# Design review: a minibinder against a RimJ/RimL family N-acetyltransferase

The starting design was a 63-residue minibinder that laid two helices and a C-terminal tail against a RimJ/RimL family protein N-acetyltransferase from Actinomycetota.

Target: MTTFAHKPVIEGDRTVLRPIVAADAESMFADLADEEGMRLTGSQGTFDRPTIEAWTASRGDTDDRLDLAVTDPVDGSWLGEVVINEVDPDNRSCNFRIALSAHARNRGVGTEATRLLVDYVFEEIEPAVNRISLGVYTFNPRAIAVYERVGFVREGVLRQTLRWDGAFVDEVVMAMLRSDWETGRR

Starting design: SRAEEFRAIFEIYMELEEMLKELKKSGDPDNAEAIKILKKMLNILDRELWRLRFAGAFEEEEE

The predicted pose of the binder on its target:
């Protein structure tokens, strides 16, 4: 049993993290259908609205993951989401993911949202988490830079785990241990 | 299609997540192995849903 069932509000300077609620479905759907994504995919309804509505409505009622909206601290608008999943209480480990709306990128929001959630997990979750890990595809160097800035350490490369646009893409494995986090706080 | 695949996997994910909730609510220690297995299955499906969510954005551009 972990305390991930509690869905916090975490306030930062550039963002507020809060529980995802059913009303977020429209914003999440818009992110999946944003202008560049729609243009690049040619997809018209790859993700249907009832599916997204069911997802957002149920995120607050989980006890083995944590899904929070990344929001603008001034007007509360949706900027993206952060996720802790793959929670393993026996090994005191979990996985981190982040997805930002296009308009939220390059504003320091990603770095702050990542740092806020990492700090929350190490500080507040019981039983105490020892390791937060993630995978990031090599075509996303901006995300890799954000993770390194927060204090994640590269641990290895999983070769060609994704086929994307006719090419194979490597995945970088990164992690932060509690001891790394404690050292970095100084 | 990727949309049909995503929807099918998502539906399975939601059914298993509901099953997990029911098993946890019972509080029956005989369900511990089932709970552990369901959590592993949910992790696998969640990773696949995440991959499909992002993979489709670029693959379908070439159509």
């Amino acid at each position: 049993m972990t305390t991930f069932a509690h869905k916090p509000v975490i306030e930062g300077d550039r963002t507020v993290l809060r529980p995802i609620v059913a009303a977020d479905a429209e914003s999440m759907f818009a992110d999946l259908a944003d202008e560049e994504g729609m243009r690049l995919t040619g997809s018209q309804g790859t993700f249907d609205r009832p599916t997204i509505e069911a997802w957002t409505a149920s995120r607050g009622d989980t006890d083995d993951r944590l899904d929070l909206a990344v929001t603008d601290p001034v007007d509360g608008s949706w900027l993206g989401e952060v996720v802790i999943n793959e929670v393993d209480p026996d090994n005191r480990s979990c996985n981190f993911r982040i997805a930002l709306s296009a308009h939220a990128r390059n504003r320091g929001v990603g770095t702050e949202a990542t740092r806020l959630l990492v700090d929350y997990v190490f500080e507040e979750i019981e039983p105490a988490v020892n390791r937060i890990s993630l995978g990031v595809y090599t075509f996303n160097p901006r995300a890799i830079a954000v993770y390194e800035r927060v204090g994640f350490v590269r641990e290895g490369v999983l070769r060609q785990t994704l086929r994307w646009d006719g090419a194979f893409v490597d995945e970088v494995v990164m992690a932060m241990l509690r001891s790394d986090w404690e050292t970095g706080r100084r | 299609s990727r949309a049909e695949e995503f929807r099918a996997i998502f539906e399975i994910y939601m059914e298993l997540e509901e099953m997990l909730k029911e098993l946890k609510k019972s509080g029956d220690p005989d369900n511990a192995e089932a709970i552990k297995i369901l959590k592993k299955m949910l992790n696998i499906l969640d990773r696949e849903l995440w991959r499909l969510r992002f993979a489709g954005a670029f693959e379908e551009e070439e159509e």

On the binder's first helix, Phe6, Phe10 and Tyr13 covered a patch formed by target Phe47, Thr51, Ala54 and Trp55. On the second, Asp46 paired with target Arg65 and Arg97, and Arg47 with target Glu86. The tail rested against target Leu40 and Trp164.

All structures and binding outcomes here were computed, and none was measured.

## Step 1: D46Y+W50K

D46Y+W50K sent predicted binding far down against the starting design. Binder Asp46 had bridged target Arg65 and Arg97 and hydrogen-bonded to Asn85, while binder Trp50 lay against target Arg97 and Ala99. The variant could not be placed reliably. Removing an acid and adding a lysine beside arginines probably spoiled the charge match.

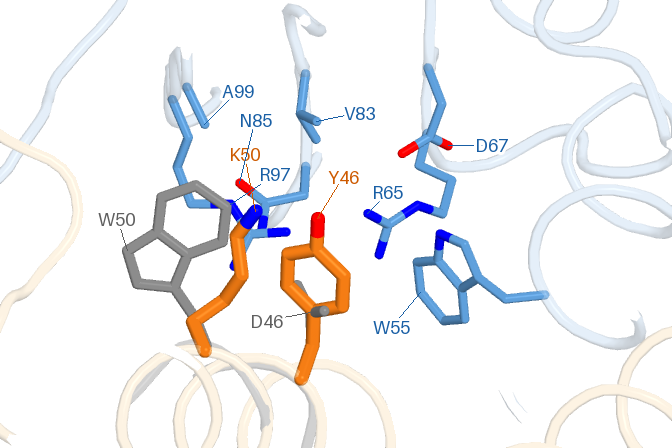
D46Y+W50K on the earlier pose, near target Arg65, Asn85, Arg97 and Ala99, with old side chains gray, new ones orange and target residues blue. Dashes in these pictures mark polar contacts in a single prediction; only those that persist from model to model count as bonds in the text.

## Step 2: K21L+N43K

The predicted call on K21L+N43K was reduced binding. Binder position 21 still grazed target Asp61, and position 43 still lay against target Glu86, where the new lysine formed no salt bridge. The binder shifted, but these contacts did not explain the decline.

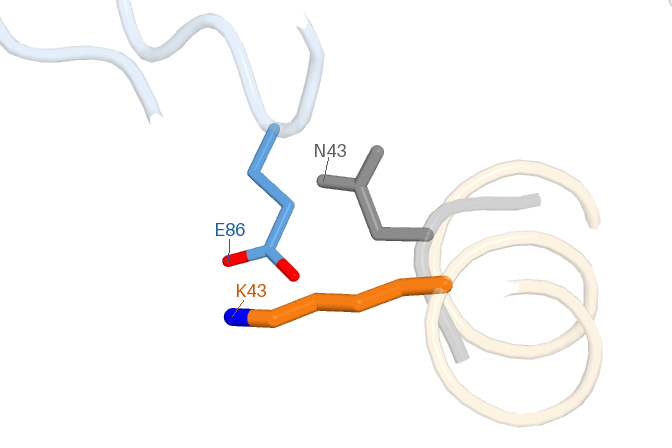
N43K beside target Glu86.

## Step 3: F10D+A55S

For F10D+A55S, modelled binding was much lower, with no dependable pose. Binder Phe10 had covered target Thr51, Ala54 and Trp55, and binder Ala55 had touched target Trp164. Both replacements brought polarity to tryptophan surfaces, where burying a charge would probably be costly.

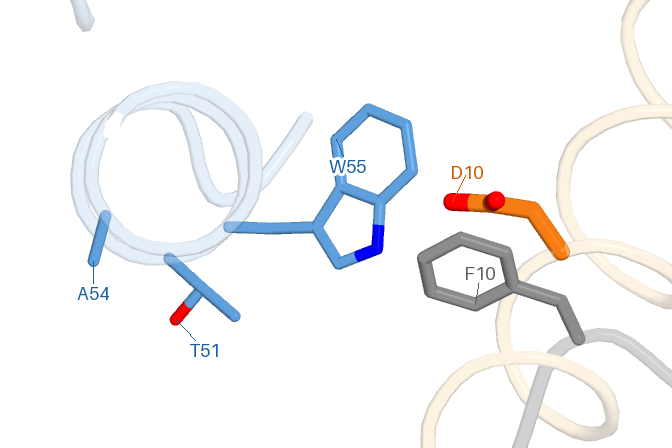
F10D with target Thr51, Ala54 and Trp55.

## Step 4: R47L+R51A

R47L+R51A was predicted to be a major setback. It removed binder Arg47's salt bridge to target Glu86 and the long side chain that binder Arg51 rested on target Leu162. Placement became uncertain, and either loss could have been responsible.

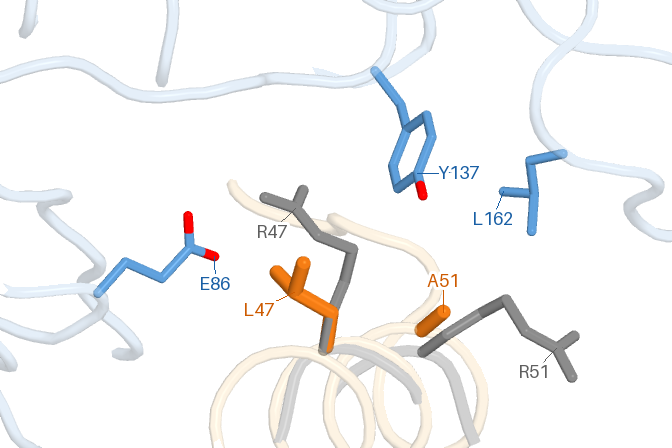
R47L+R51A on the earlier pose, with target Glu86, Tyr137 and Leu162.

## Step 5: D46L+F54M

The binder with D46L+F54M was computed to underperform the working design, still the original, by a wide margin. No clear pose emerged. Binder Phe54 had only brushed target Ala99 and Trp164, so the likelier cause was leucine's inability to replace the acid facing the target's arginines.

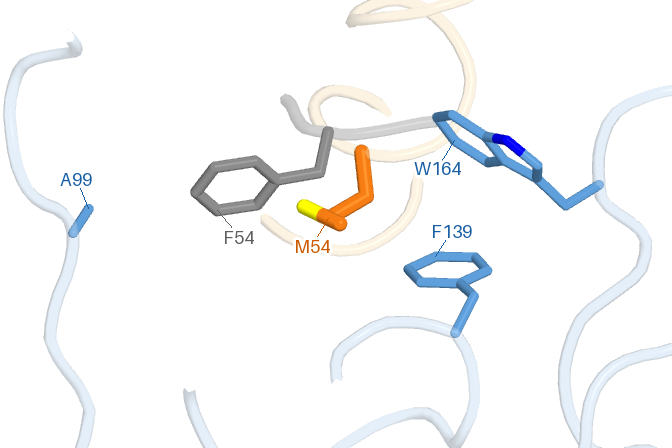
F54M on the earlier pose, near target Ala99, Phe139 and Trp164.

## Step 6: Y13D+E60Y

Y13D+E60Y brought predicted binding down and left the pose unresolved. Binder Tyr13 had leaned on target Trp55 and hydrogen-bonded to Arg65, whereas binder Glu60 had no lasting partner. That suggested the loss of the ring at position 13 mattered more.

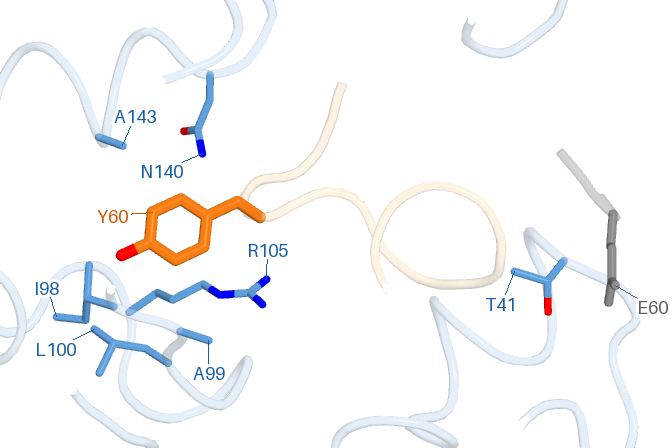
E60Y on the earlier pose, near target Ile98, Arg105 and Asn140.

## Step 7: Y13Q+D46N+R47Q+R53K

The prediction for Y13Q+D46N+R47Q+R53K was greatly reduced binding. Amides replaced binder Tyr13's ring and the charges of Asp46 and Arg47. Lysine kept the charge of binder Arg53, which had touched target Leu32 and paired with Glu81. No reliable pose remained, suggesting that polarity alone was insufficient.

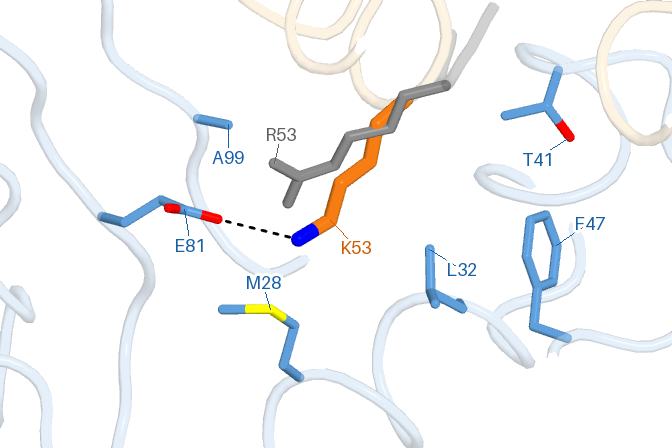
R53K near target Leu32, Phe47 and Glu81.

## Step 8: F54L+A57H

For F54L+A57H, predicted binding was higher, and this became the working design. Binder Leu54 settled against target Trp164, which phenylalanine had only skimmed, perhaps because leucine fitted more easily. Binder position 57 traded a faint contact with target Leu40 for faint ones with Ile98, Arg105 and Asn140. As the pose moved, binder Arg51 left target Leu162 and hydrogen-bonded to the Thr161 backbone. Neither replacement was tested alone.

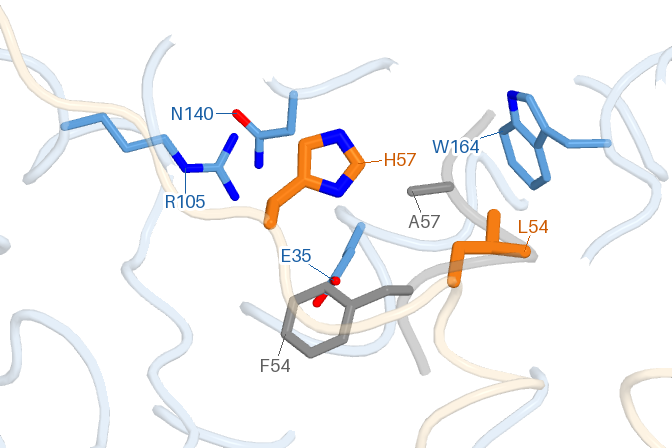
F54L+A57H with target Arg105, Asn140 and Trp164, the old binder overlaid on the new pose.

## Step 9: R2Y+L52R

R2Y+L52R was likely a wash, by prediction, and was not kept. Binder position 2 gained a glancing contact with target Glu36 while position 52 lost one, so neither appeared to contribute much in this pose.

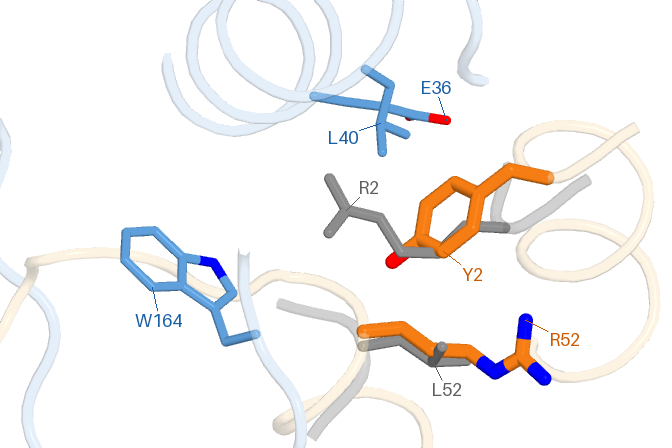
R2Y+L52R near target Glu36, Leu40 and Trp164.

## Step 10: E17L+R51Y+L52K+F58D

The binder with E17L+R51Y+L52K+F58D was expected to underperform the working design. Binder Phe58 had nestled among target Ile98, Gly110, Ala143 and Val146. The aspartate instead met target Arg105 and approached the like charge of Glu36. The binder also lost Glu17's salt bridge to target Arg59 and Arg51's bond to target Thr161. New packing, of binder Tyr51 on target Gln44 and binder Lys52 on target Tyr137, apparently did not compensate.

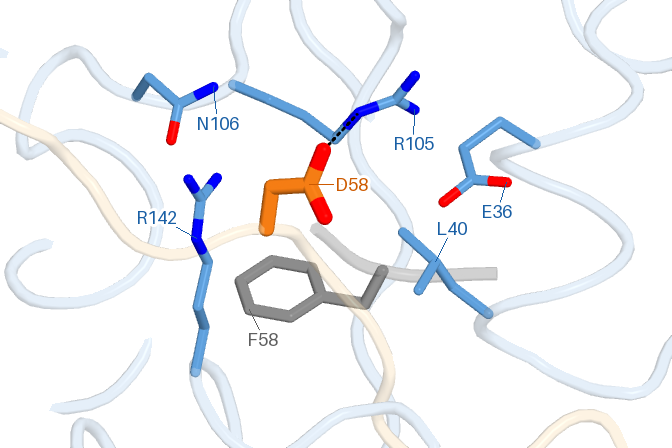
F58D near target Glu36 and Arg105, the old binder overlaid on the new pose.

## Step 11: R2K+Y13I+L52F+E59D

R2K+Y13I+L52F+E59D moved computed binding down. Binder Ile13 scarcely reached target Trp55 and could not hydrogen-bond to Arg65, and binder Arg51 released target Thr161. These losses may have outweighed binder Phe52's new contacts with target Gly42, Ser43 and Leu162. Binder Lys2 and Asp59 touched the target only lightly.

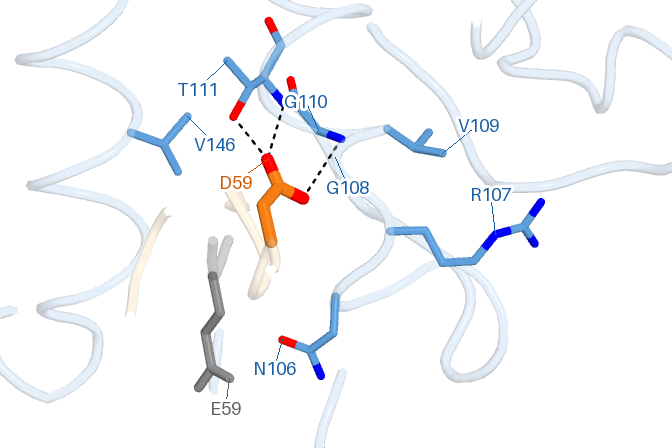
E59D near target Asn106 and Arg107, the old binder overlaid on the new pose.

## Step 12: D46G+G56N

The predicted call on D46G+G56N was sharply reduced binding, without a trustworthy pose. Binder Gly56 had merely grazed target Glu35. Asparagine might have crowded that spot, but losing binder Asp46's salt bridges was the simpler explanation, consistent with its earlier replacements.

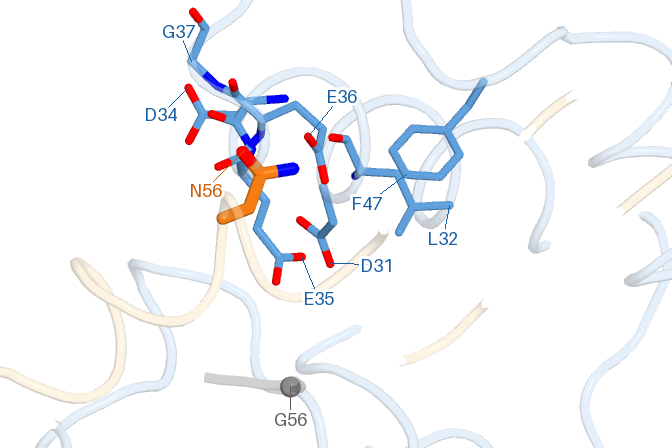
G56N on the earlier pose, near target Asp34, Glu35 and Glu36.

## Step 13: M14E+H57K

For M14E+H57K, modelled binding was lower. Binder Met14 had lain across target Ala54 and Trp55, while glutamate only brushed the alanine, probably a poor match for this nonpolar patch. In the shifted pose, binder Lys57 reached target Glu35 without forming a salt bridge.

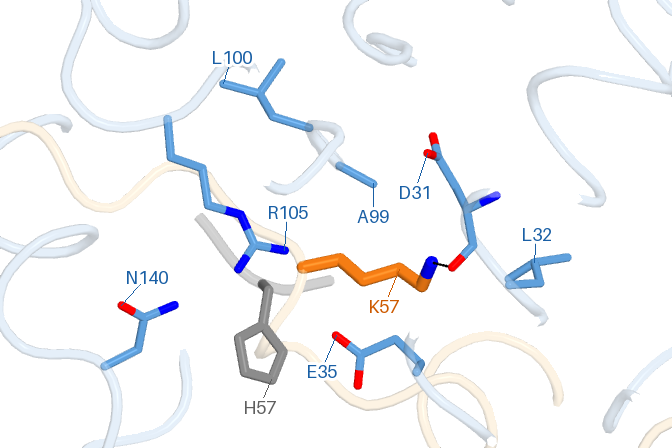
H57K near target Glu35, Arg105 and Asn140.

## Step 14: E60R+E63S

E60R+E63S was a predicted improvement and was carried forward. Binder Glu60 had hovered by target Arg142 and Val146. Arginine instead hydrogen-bonded to the backbone of target Asp34 and Glu35 and lay along Glu35 and Glu36. A less negative tail plausibly suited this acidic stretch, although binder position 63 stayed unengaged. The pose also shifted, bringing binder Arg2 onto target Trp164 and binder Phe58 onto target Phe139.

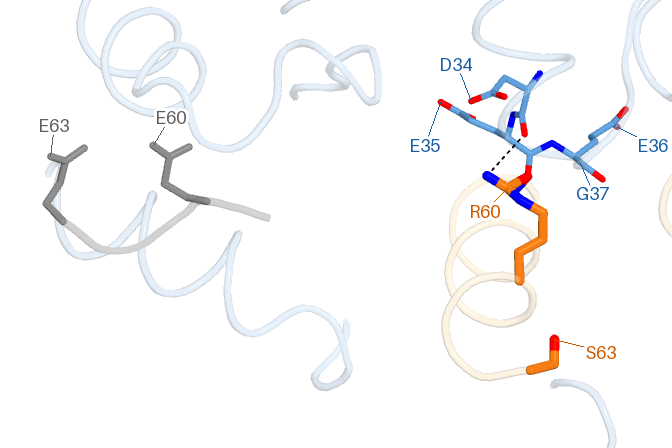
E60R+E63S with target Asp34, Glu35 and Glu36, the old binder overlaid on the new pose.

## Step 15: R2V+Y13V

The binder with R2V+Y13V was predicted to fall far short of the working design. Binder position 2 lost its hold on target Trp164. Binder Val13 still touched target Trp55 but lacked a hydroxyl for Arg65, and binder Arg60 slipped off target Glu35. Any of these losses could have contributed.

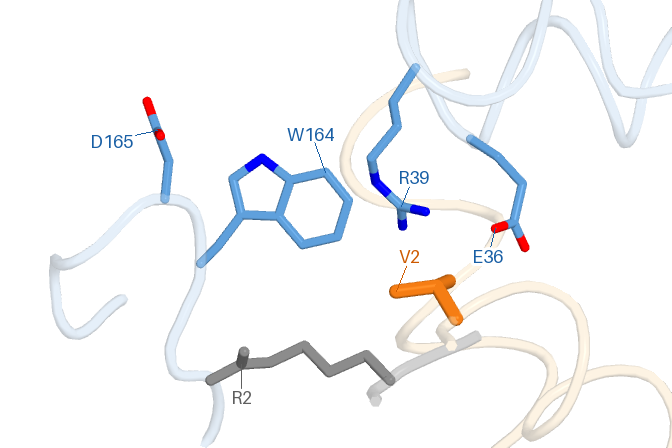
R2V near target Glu36, Trp164 and Asp165.

## Step 16: A3G+R53W+F58P+E62A

A3G+R53W+F58P+E62A took predicted binding up, and all four entered the working design. Binder position 3 exchanged packing on target Thr46 for a backbone hydrogen bond with Thr41. Binder position 53 gave up target Leu32 and salt bridges with Glu35 and Glu81 to rest on Ala99.

Binder Pro58 kept target Phe139, added Leu40 and Trp164, and bonded through its backbone to Asn140. Binder position 62, previously free, tucked against target Ala143, Val146 and Tyr147 and bonded to the Ile98 backbone. Smaller side chains may have let the tail sit closer, but the pose shifted and no replacement could be credited alone.

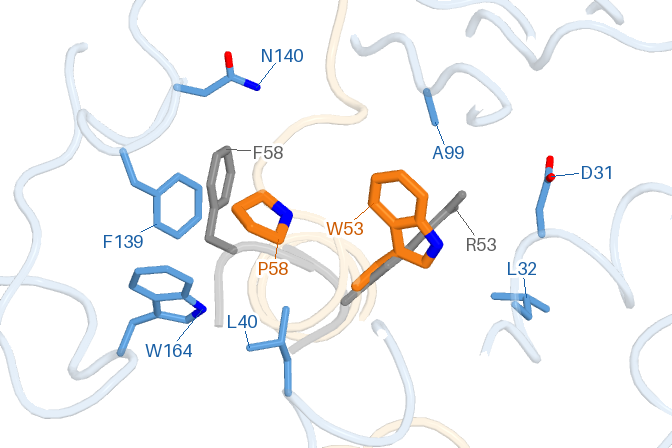
R53W+F58P with target Leu40, Ala99, Phe139 and Trp164.

## Step 17: R2S+Y13F+P58V+E61I

The computed call on R2S+Y13F+P58V+E61I was much weaker binding. The binder's N-terminus lost its hydrogen bonds to target Thr41, Gly42 and Arg163. Binder Phe13 kept target Trp55 but lost the bond to Arg65, and binder Val58 retained only target Phe139. Binder Glu61 had hydrogen-bonded to target Asn140 and Tyr147, whereas isoleucine simply rested on the asparagine. The damage was probably shared among these sites.

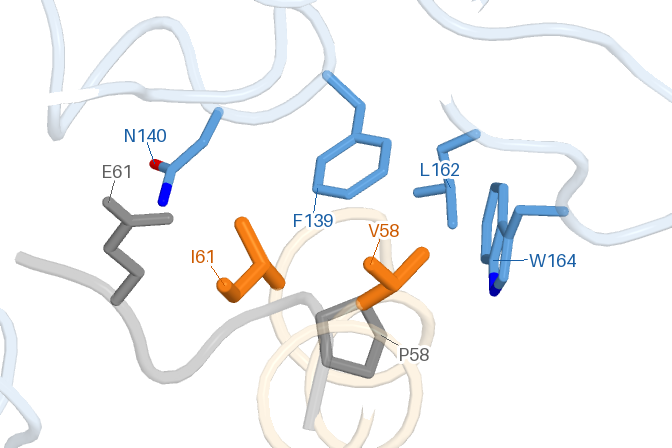
P58V+E61I with target Phe139, Asn140 and Trp164, the old binder overlaid on the new pose.

## The resulting design

The best design came from step 16 and was predicted to bind far better than the start. It carried A3G+R53W+F54L+A57H+F58P+E60R+E62A+E63S.

Final design: SRGEEFRAIFEIYMELEEMLKELKKSGDPDNAEAIKILKKMLNILDRELWRLWLAGHPEREAS

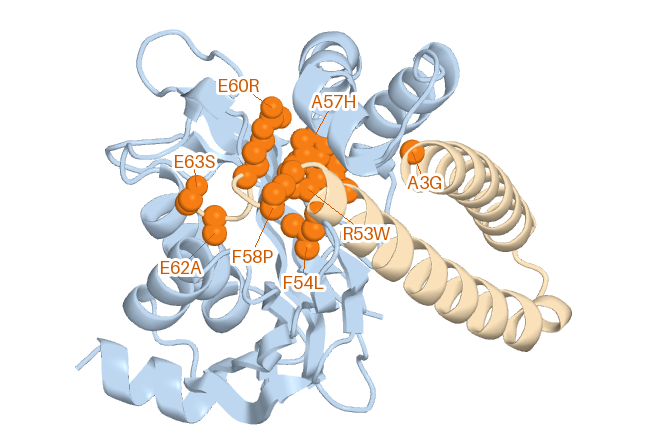
The final complex, with the target pale blue, the binder pale orange and side chains that differ from the start as orange spheres.

## What the predictions favored

Because replacements always came in groups, these preferences were inferred. The most consistent was for binder Asp46, facing target Arg65, Asn85 and Arg97. Variants with tyrosine, leucine, asparagine or glycine there all fared far worse. Nearby, the predictions favored keeping binder Arg47 opposite target Glu86 and binder Trp50 against target Arg97 and Ala99.

Around target Trp55, they favored aromatic or nonpolar side chains, namely binder Phe10, Tyr13 and Met14. Every variant lacking Tyr13 declined, even with phenylalanine, hinting that its hydroxyl mattered as well as its ring.

The gains clustered at the end of the second helix and in the tail. There the predictions favored nonpolar binder Trp53 and Leu54, compact Pro58 and Ala62, a basic Arg60 paired with target Asp34, and Glu61 bonded to target Tyr147. They argued against placing acids on the target's Trp55 patch, neutralizing the central salt bridges, or disturbing the hydrogen bonds at either end of the binder.